# Nanobody variants against 2-hydroxychromene-2-carboxylate isomerase

The target is 2-hydroxychromene-2-carboxylate isomerase from Pseudomonadota.

Target sequence: MAALEFWFDFGSNYSYLSAMRIEALAREKQVPVIWKPFLLGVVFKALGWETSPFILQKLKGDYMWRDMARQCEKYGLPWRQPGTFPRTALLPMRVALIGADQGWIAPFARSMMTMNFAEDRDIDNLEAVSEALEGLGLNARATLALALTQDNKLRLRRQTEQAQALKLFGAPSFLSGGELFWGNDRLDDALAHAAASRR

Starting nanobody, numbered sequentially along the chain: QVQLVESGGGMVQPGGSLRLSCAASGFKLSFYVMHWVRRAPGKGPEWVSTISYGNGKTSYADSVEGRFTISRDNAKNTLYLQMNSLKPEDTALYYCAKYFFGSYDDKYDYWGQGTQVTVSS

The predicted pose of the binder on its target:
Amino acid sequence: MAALEFWFDFGSNYSYLSAMRIEALAREKQVPVIWKPFLLGVVFKALGWETSPFILQKLKGDYMWRDMARQCEKYGLPWRQPGTFPRTALLPMRVALIGADQGWIAPFARSMMTMNFAEDRDIDNLEAVSEALEGLGLNARATLALALTQDNKLRLRRQTEQAQALKLFGAPSFLSGGELFWGNDRLDDALAHAAASRR
Amino acid sequence: QVQLVESGGGMVQPGGSLRLSCAASGFKLSFYVMHWVRRAPGKGPEWVSTISYGNGKTSYADSVEGRFTISRDNAKNTLYLQMNSLKPEDTALYYCAKYFFGSYDDKYDYWGQGTQVTVSS
């Protein structure tokens, strides 16, 4: 069965658009989705950027914020431009790996993305992550303990190194049978490719 | 070369005020998220306040909200923390820190040496 890999970072504004939509779209095409947290900032640093390229290129950044508002209106998604950008999401990304193992990564990711991009909240803290976990009926203390183990921290590092080895340079990114699609505006193309590959 | 130098600490009585400064060189403060972080005796680092890039949004820890104000002067490339209504619990070494989103383990890539604030009767 051909699955679509969805590579994302909770700090990525365009990943918000895909994270909130991908499960419904993938279900329509009967394409399994594998959620792949990775640290976009590490990838950017390796490419020579100390912060988001949208901050370094002001005109492009200004356009991006207008485009985000238009896309959220198009998709019916709530939107509030972040007061702080980029935001780290290290703790939520570590927890997302536990959620991938246990089968709740998708609703957790939607909660984190909503906090960040619909409520303009900092998400890289125990309070925000515990709130999302408890909202899912999960034991926040136990889950955070697993997420903060050295083994799990190493898993996120290795998955980020895998992203670099796969030549990912941004988020969201989608892999279908090794074919790379970059950006929310390629989500439908990526799903179509994965659906065709089932044959 | 990135450098951050804090100043303005000292001894003050409860209820007093201090203004901390952090002079930055080697980068433009306006392009980065900057934080004030403090380390009280026997405790680990505690986030105090954040200011986003540009003339960006500010945010504060619950313990200091309403009493502390973060600001920056982009022309002087200097970050400030105005601390009012100081309490003994605010006694700590205060650092400014440059936000670093490209690390596996640490949110900050550069710290100053810190400036001591001591609040006691």

All structures and binding outcomes here are computed predictions, with no measurements behind them.

## 1. F101N and G102V

This candidate edits neighboring CDR3 residues, whose contacts are unknown because the starting binder cannot be placed reliably. Once both edits are made, the binder is predicted to bind more loosely. It also lacks a dependable pose, so contacts offer no explanation. The start remains the running best.

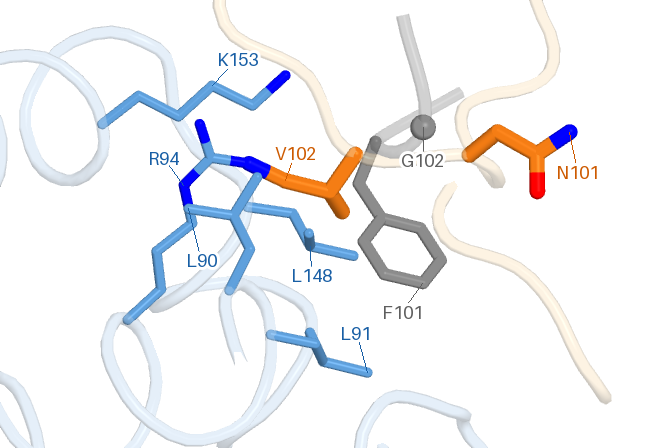
F101N and G102V near target L90, R94 and K153, with the old binder overlaid on the new pose (old side chains gray, new orange, target blue). These views use one predicted model apiece and draw its polar contacts as dashes; some don't hold up in repeat predictions, and the text doesn't count them.

## 2. Y53I and F101S

Binder Y53 in CDR2 and F101 in CDR3, neither with known contacts, lose their aromatic rings. With these edits in place, predicted binding is weaker than for the running best. The pose remains uncertain, and the two effects cannot be separated.

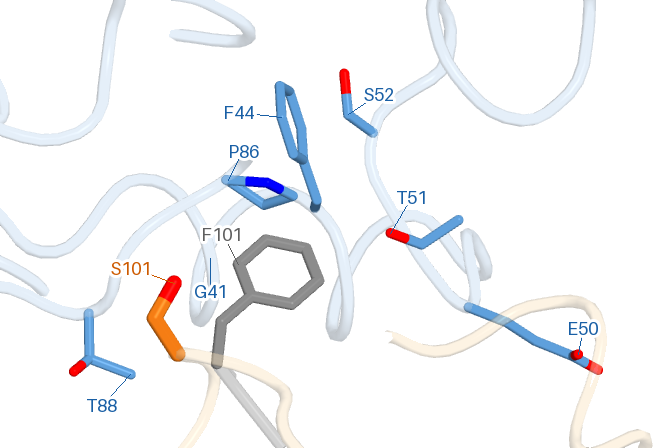
F101S near target G41, F44 and P86.

## 3. Y53M

Binder Y53 alone becomes a flexible methionine. For Y53M, computed binding is lower. The ring or its hydroxyl may matter, though there is no reliable pose to confirm this.

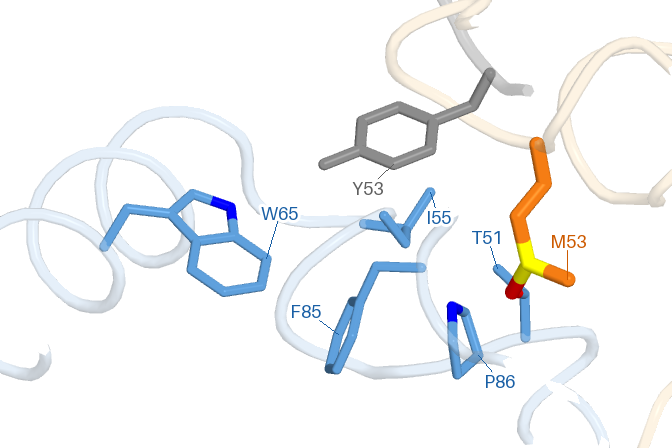
Y53M near target I55, W65 and F85.

## 4. S103T

Binder S103 in CDR3, its contacts also unknown, gains a methyl group. The prediction flags S103T as probably looser than the running best. Neither design is placed well enough to show why.

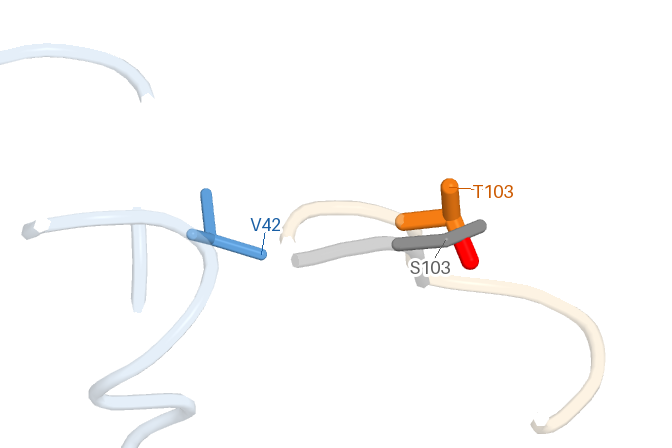
S103T beside target V42.

## 5. Y99S and D105Y

In the starting binder's CDR3, Y99 shrinks to serine and acidic D105 becomes tyrosine. The pair is predicted to leave the binder far better able to bind the target.

A credible pose now appears, with binder S99 grazing target T88 and binder Y105 hydrogen-bonding to target R157. Removing bulk at 99 may let the loop settle, but this candidate isolates neither edit. Both carry forward.

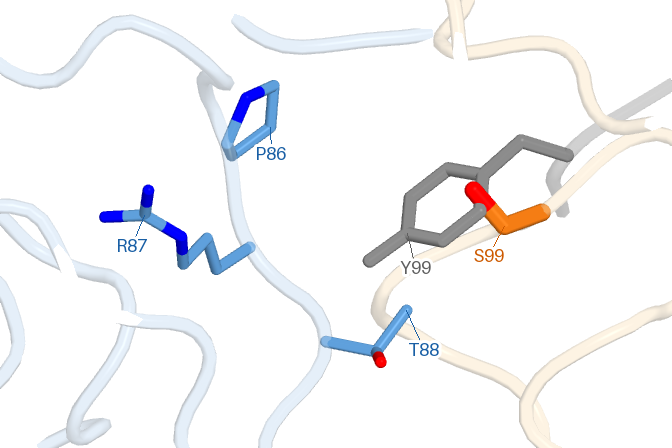
Y99S near target P86, R87 and T88.

## 6. S52Y

Binder S52 in CDR2, which hydrogen-bonds to the backbone of target G83 and F85, becomes tyrosine. Applied to the running best, S52Y strongly disfavors predicted binding. The binder can no longer be placed reliably, plausibly because a ring cannot fit where serine approaches the target backbone.

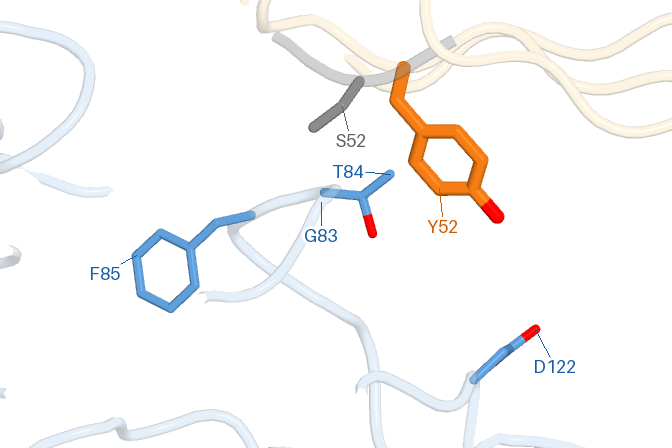
S52Y near target G83, T84 and F85.

## 7. Y104K and Y105D

Two CDR3 tyrosines become charged residues. Binder Y104 rests against target L39, V42, R157 and T160, and its backbone hydrogen-bonds to target R94. Binder Y105 hydrogen-bonds to target R157. Once both are replaced, the binder is expected to bind far more loosely.

The pose changes, leaving binder K104 against target Y75 and binder D105 brushing target R21 and Y75. Lysine probably suits the original hydrophobic, arginine-flanked patch poorly, although either edit could contribute.

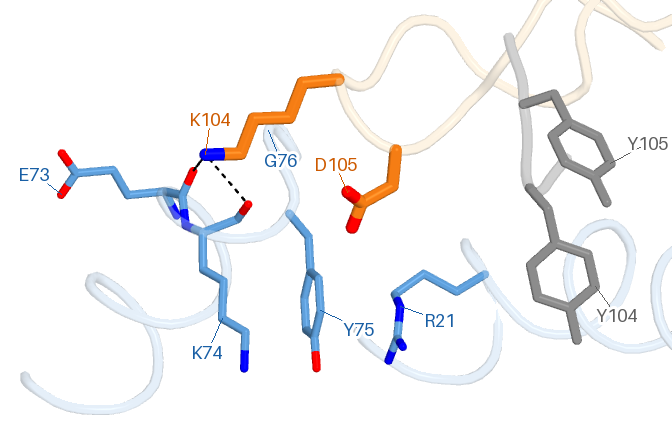
Y104K and Y105D near target R21 and Y75, with the old binder overlaid on the new pose.

## 8. Y32F

This edit removes the hydroxyl from binder Y32 in CDR1, which lies against target E50 and T51 and hydrogen-bonds to the E50 backbone. With Y32F in place, modelled binding is stronger than for the running best, and the edit is kept.

Binder F32 retains the packing without the hydrogen bond. The contacts alone do not explain the gain, but the bond may not have repaid the cost of stripping water from the hydroxyl.

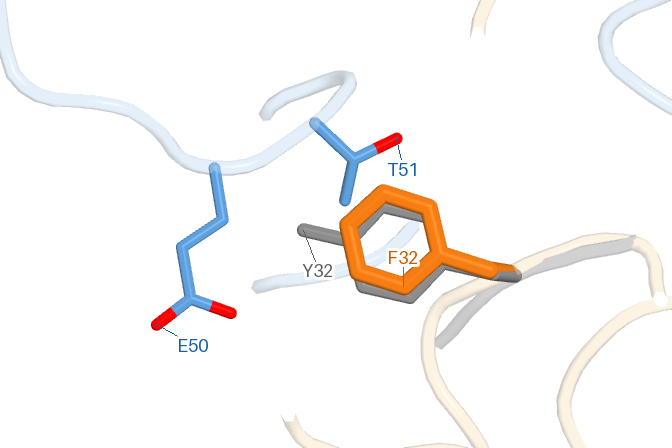
Y32F beside target E50 and T51.

## 9. F101N

Binder F101, nestled against target L40, G41, F44, T51, S52 and P86, becomes asparagine. For F101N, predicted binding is much lower. No trustworthy pose remains, suggesting that a small polar amide cannot replace the ring's broad nonpolar contact.

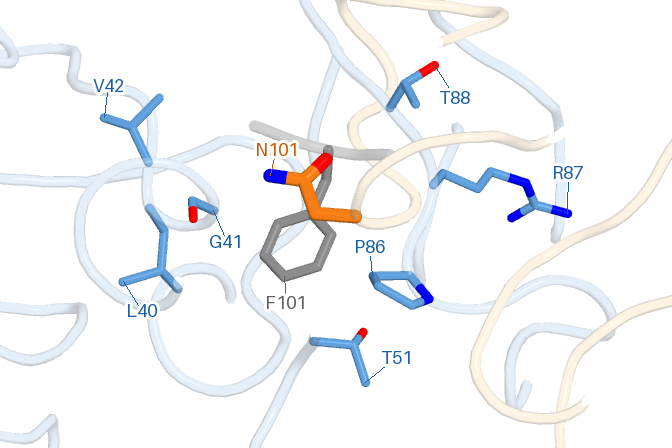
F101N overlaid on the earlier pose, near target L40, G41 and P86.

## 10. S52T and S99D

Binder S52, hydrogen-bonded to the target F85 backbone, gains a methyl group, while binder S99, lightly touching target T88, becomes acidic. The prediction flags this pair as probably far looser than the running best. The pose becomes uncertain. Crowding at 52 or a poorly accommodated charge at 99 could be responsible.

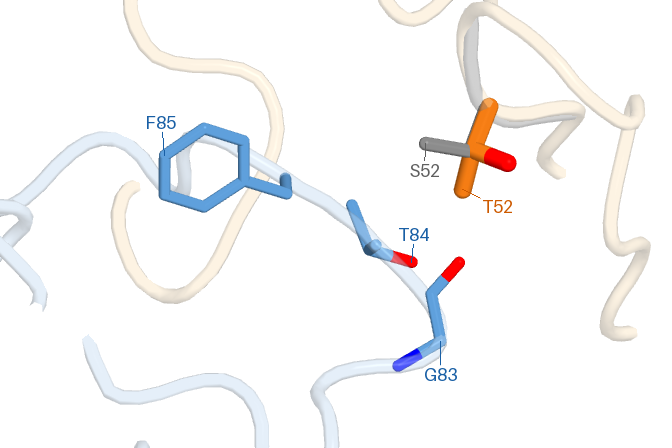
S52T overlaid on the earlier pose, near target G83, T84 and F85.

## 11. K57R and Y105D

Binder K57 in CDR2, which leans on target G83, becomes arginine. Binder Y105, hydrogen-bonded to target R157, returns to aspartate. These edits are expected to leave the binder better able to bind, and both carry forward.

Binder R57 keeps the G83 contact and adds a salt bridge to target D120, while binder D105 forms one with target R157. Complementary charges probably help, though their separate shares are unknown. Since aspartate is tolerated at 105, Y99S looks the likelier cause of candidate 5's gain, and Y104K of candidate 7's loss.

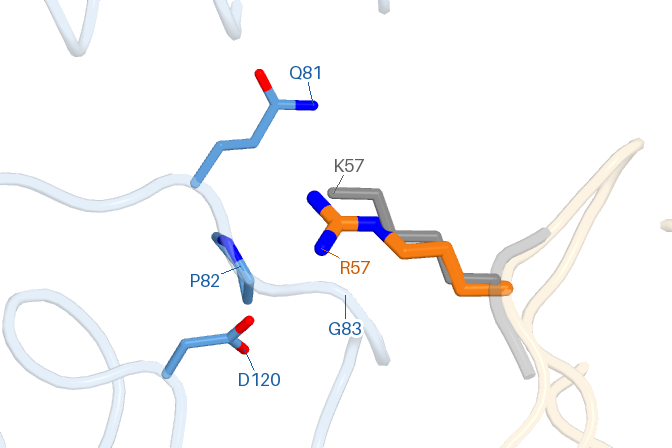
K57R near target G83 and D120.

## 12. S52Y and F100S

Binder S52, bonded to the target F85 backbone, becomes tyrosine. Binder F100 in CDR3, seated against target F44, T51, S52 and P86, becomes serine. Once both edits are made, the binder is predicted to hold the target far more loosely.

The pose shifts, with binder Y52 meeting target T84 and binder S100 making no lasting contact. Binder F101 picks up target K45, E50 and T51, but binder F31, V33 and Y53 lose their respective contacts with target T51, T84 and W65. Added bulk and lost hydrophobic packing may both contribute.

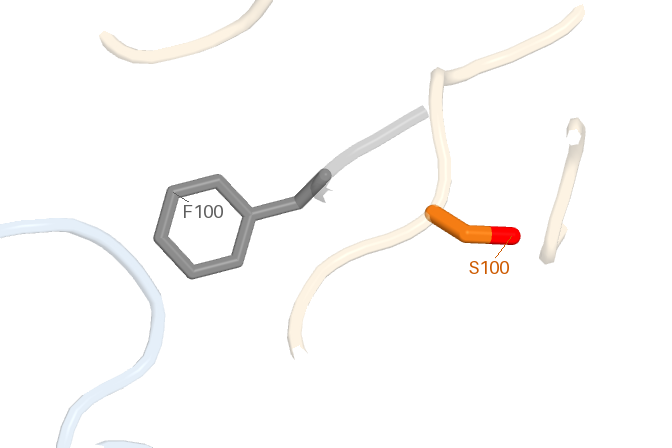
F100S with the old binder overlaid on the new pose, and no target residue close enough to draw.

## 13. V33Q

Binder V33 in CDR1, which sits against target T84, becomes the longer, polar glutamine. With V33Q in place, computed binding is far weaker than for the running best.

Binder Q33 still touches target T84, as binder S52 now does. However, that serine loses its bond to the target F85 backbone, and binder F100 loses target F44 and T51. The longer side chain seems to disturb its neighbors' fit.

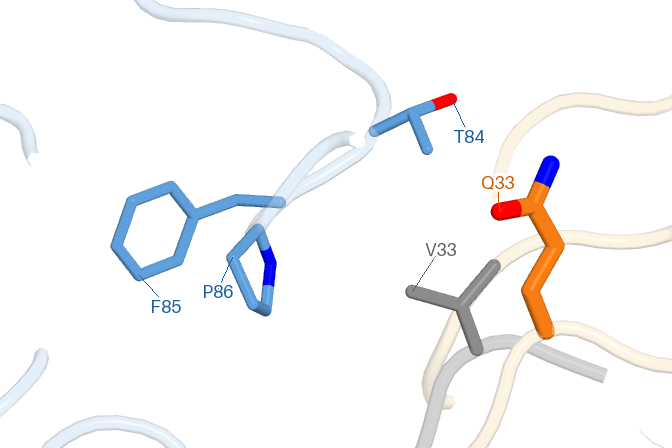
V33Q near target T84, F85 and P86.

## 14. G102F

Binder G102, which skims target G41, V42 and T88, gains an aromatic side chain. For G102F, expected binding is much lower. No reliable pose emerges. The loop may need glycine's small size or backbone freedom here.

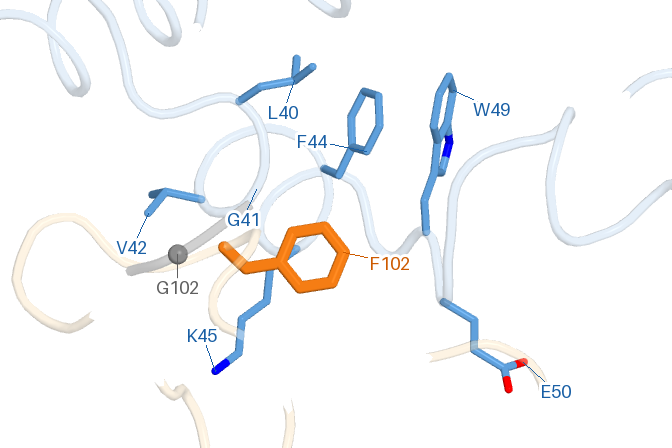
G102F overlaid on the earlier pose, near target G41, V42 and F44.

## 15. F101N and G102S

Binder F101, now packed against target G11, L40, G41 and P86, becomes asparagine, and its lightly contacting neighbor G102 becomes serine. The prediction marks this pair as probably far looser than the running best. The binder has no dependable placement. F101N alone was already damaging, so serine's own effect is unclear.

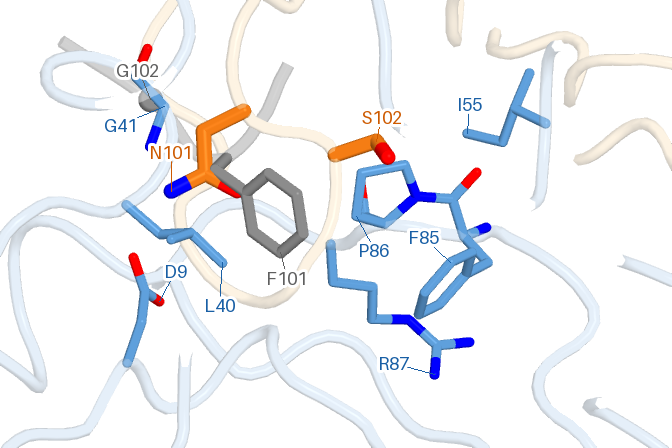
F101N and G102S overlaid on the earlier pose, near target L40, G41 and P86.

## 16. S103F

Binder S103, in slight contact with target L39, V42 and L90, becomes phenylalanine. This edit is predicted to leave the binder less able to bind. Binder F103 packs against target G41, V42 and K45, but binder F101 loses target G41. The new ring may compete with a more useful contact.

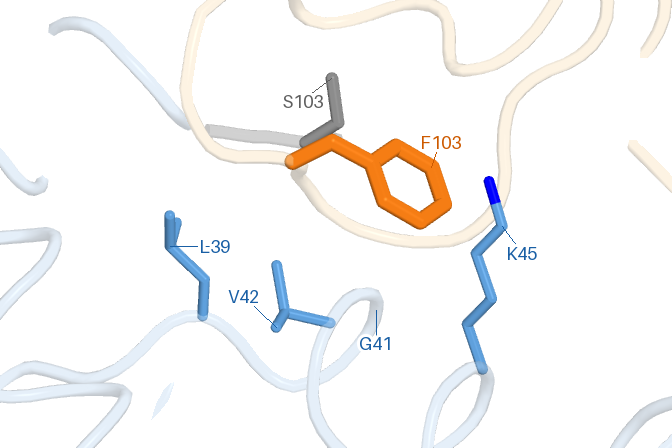
S103F near target L39, G41, V42 and K45.

## The best design and what the target favors

Candidate 11 is the best overall, with predicted binding far above the start. Its net edits are Y32F, K57R and Y99S.

Final sequence: QVQLVESGGGMVQPGGSLRLSCAASGFKLSFFVMHWVRRAPGKGPEWVSTISYGNGRTSYADSVEGRFTISRDNAKNTLYLQMNSLKPEDTALYYCAKSFFGSYDDKYDYWGQGTQVTVSS

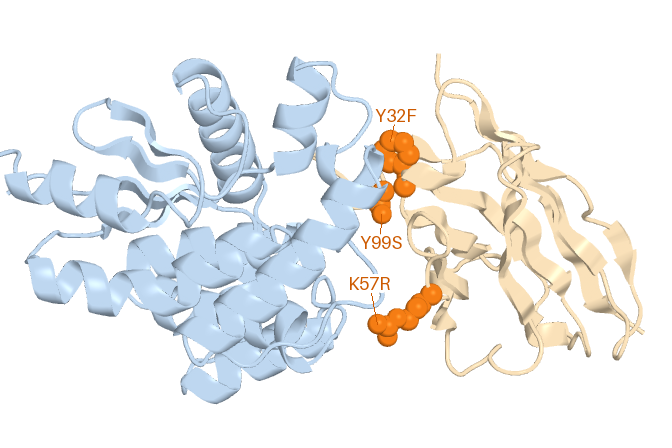
The final complex, with the target pale blue, the binder pale orange and side chains that differ from the start as orange spheres.

The predictions favor an aromatic CDR3, with binder F100 against target F44 and P86, binder F101 against target L40 and G41, and binder Y104 against target L39 and V42. Binder F31 and F32 extend the packing around target T51, and binder Y53 hydrogen-bonds to target W65. Among charged residues, binder R57 and D105 pair with target D120 and R157, while binder K107 bonds to the target D124 backbone.

Between these contacts, the predictions favor compact binder residues: valine at 33, serine at 52, 99 and 103, and glycine at 102. They disfavor enlarging these positions or trading the CDR3 rings at 100, 101 and 104 for polar side chains, although the evidence at 99, 100 and 104 comes only from paired edits.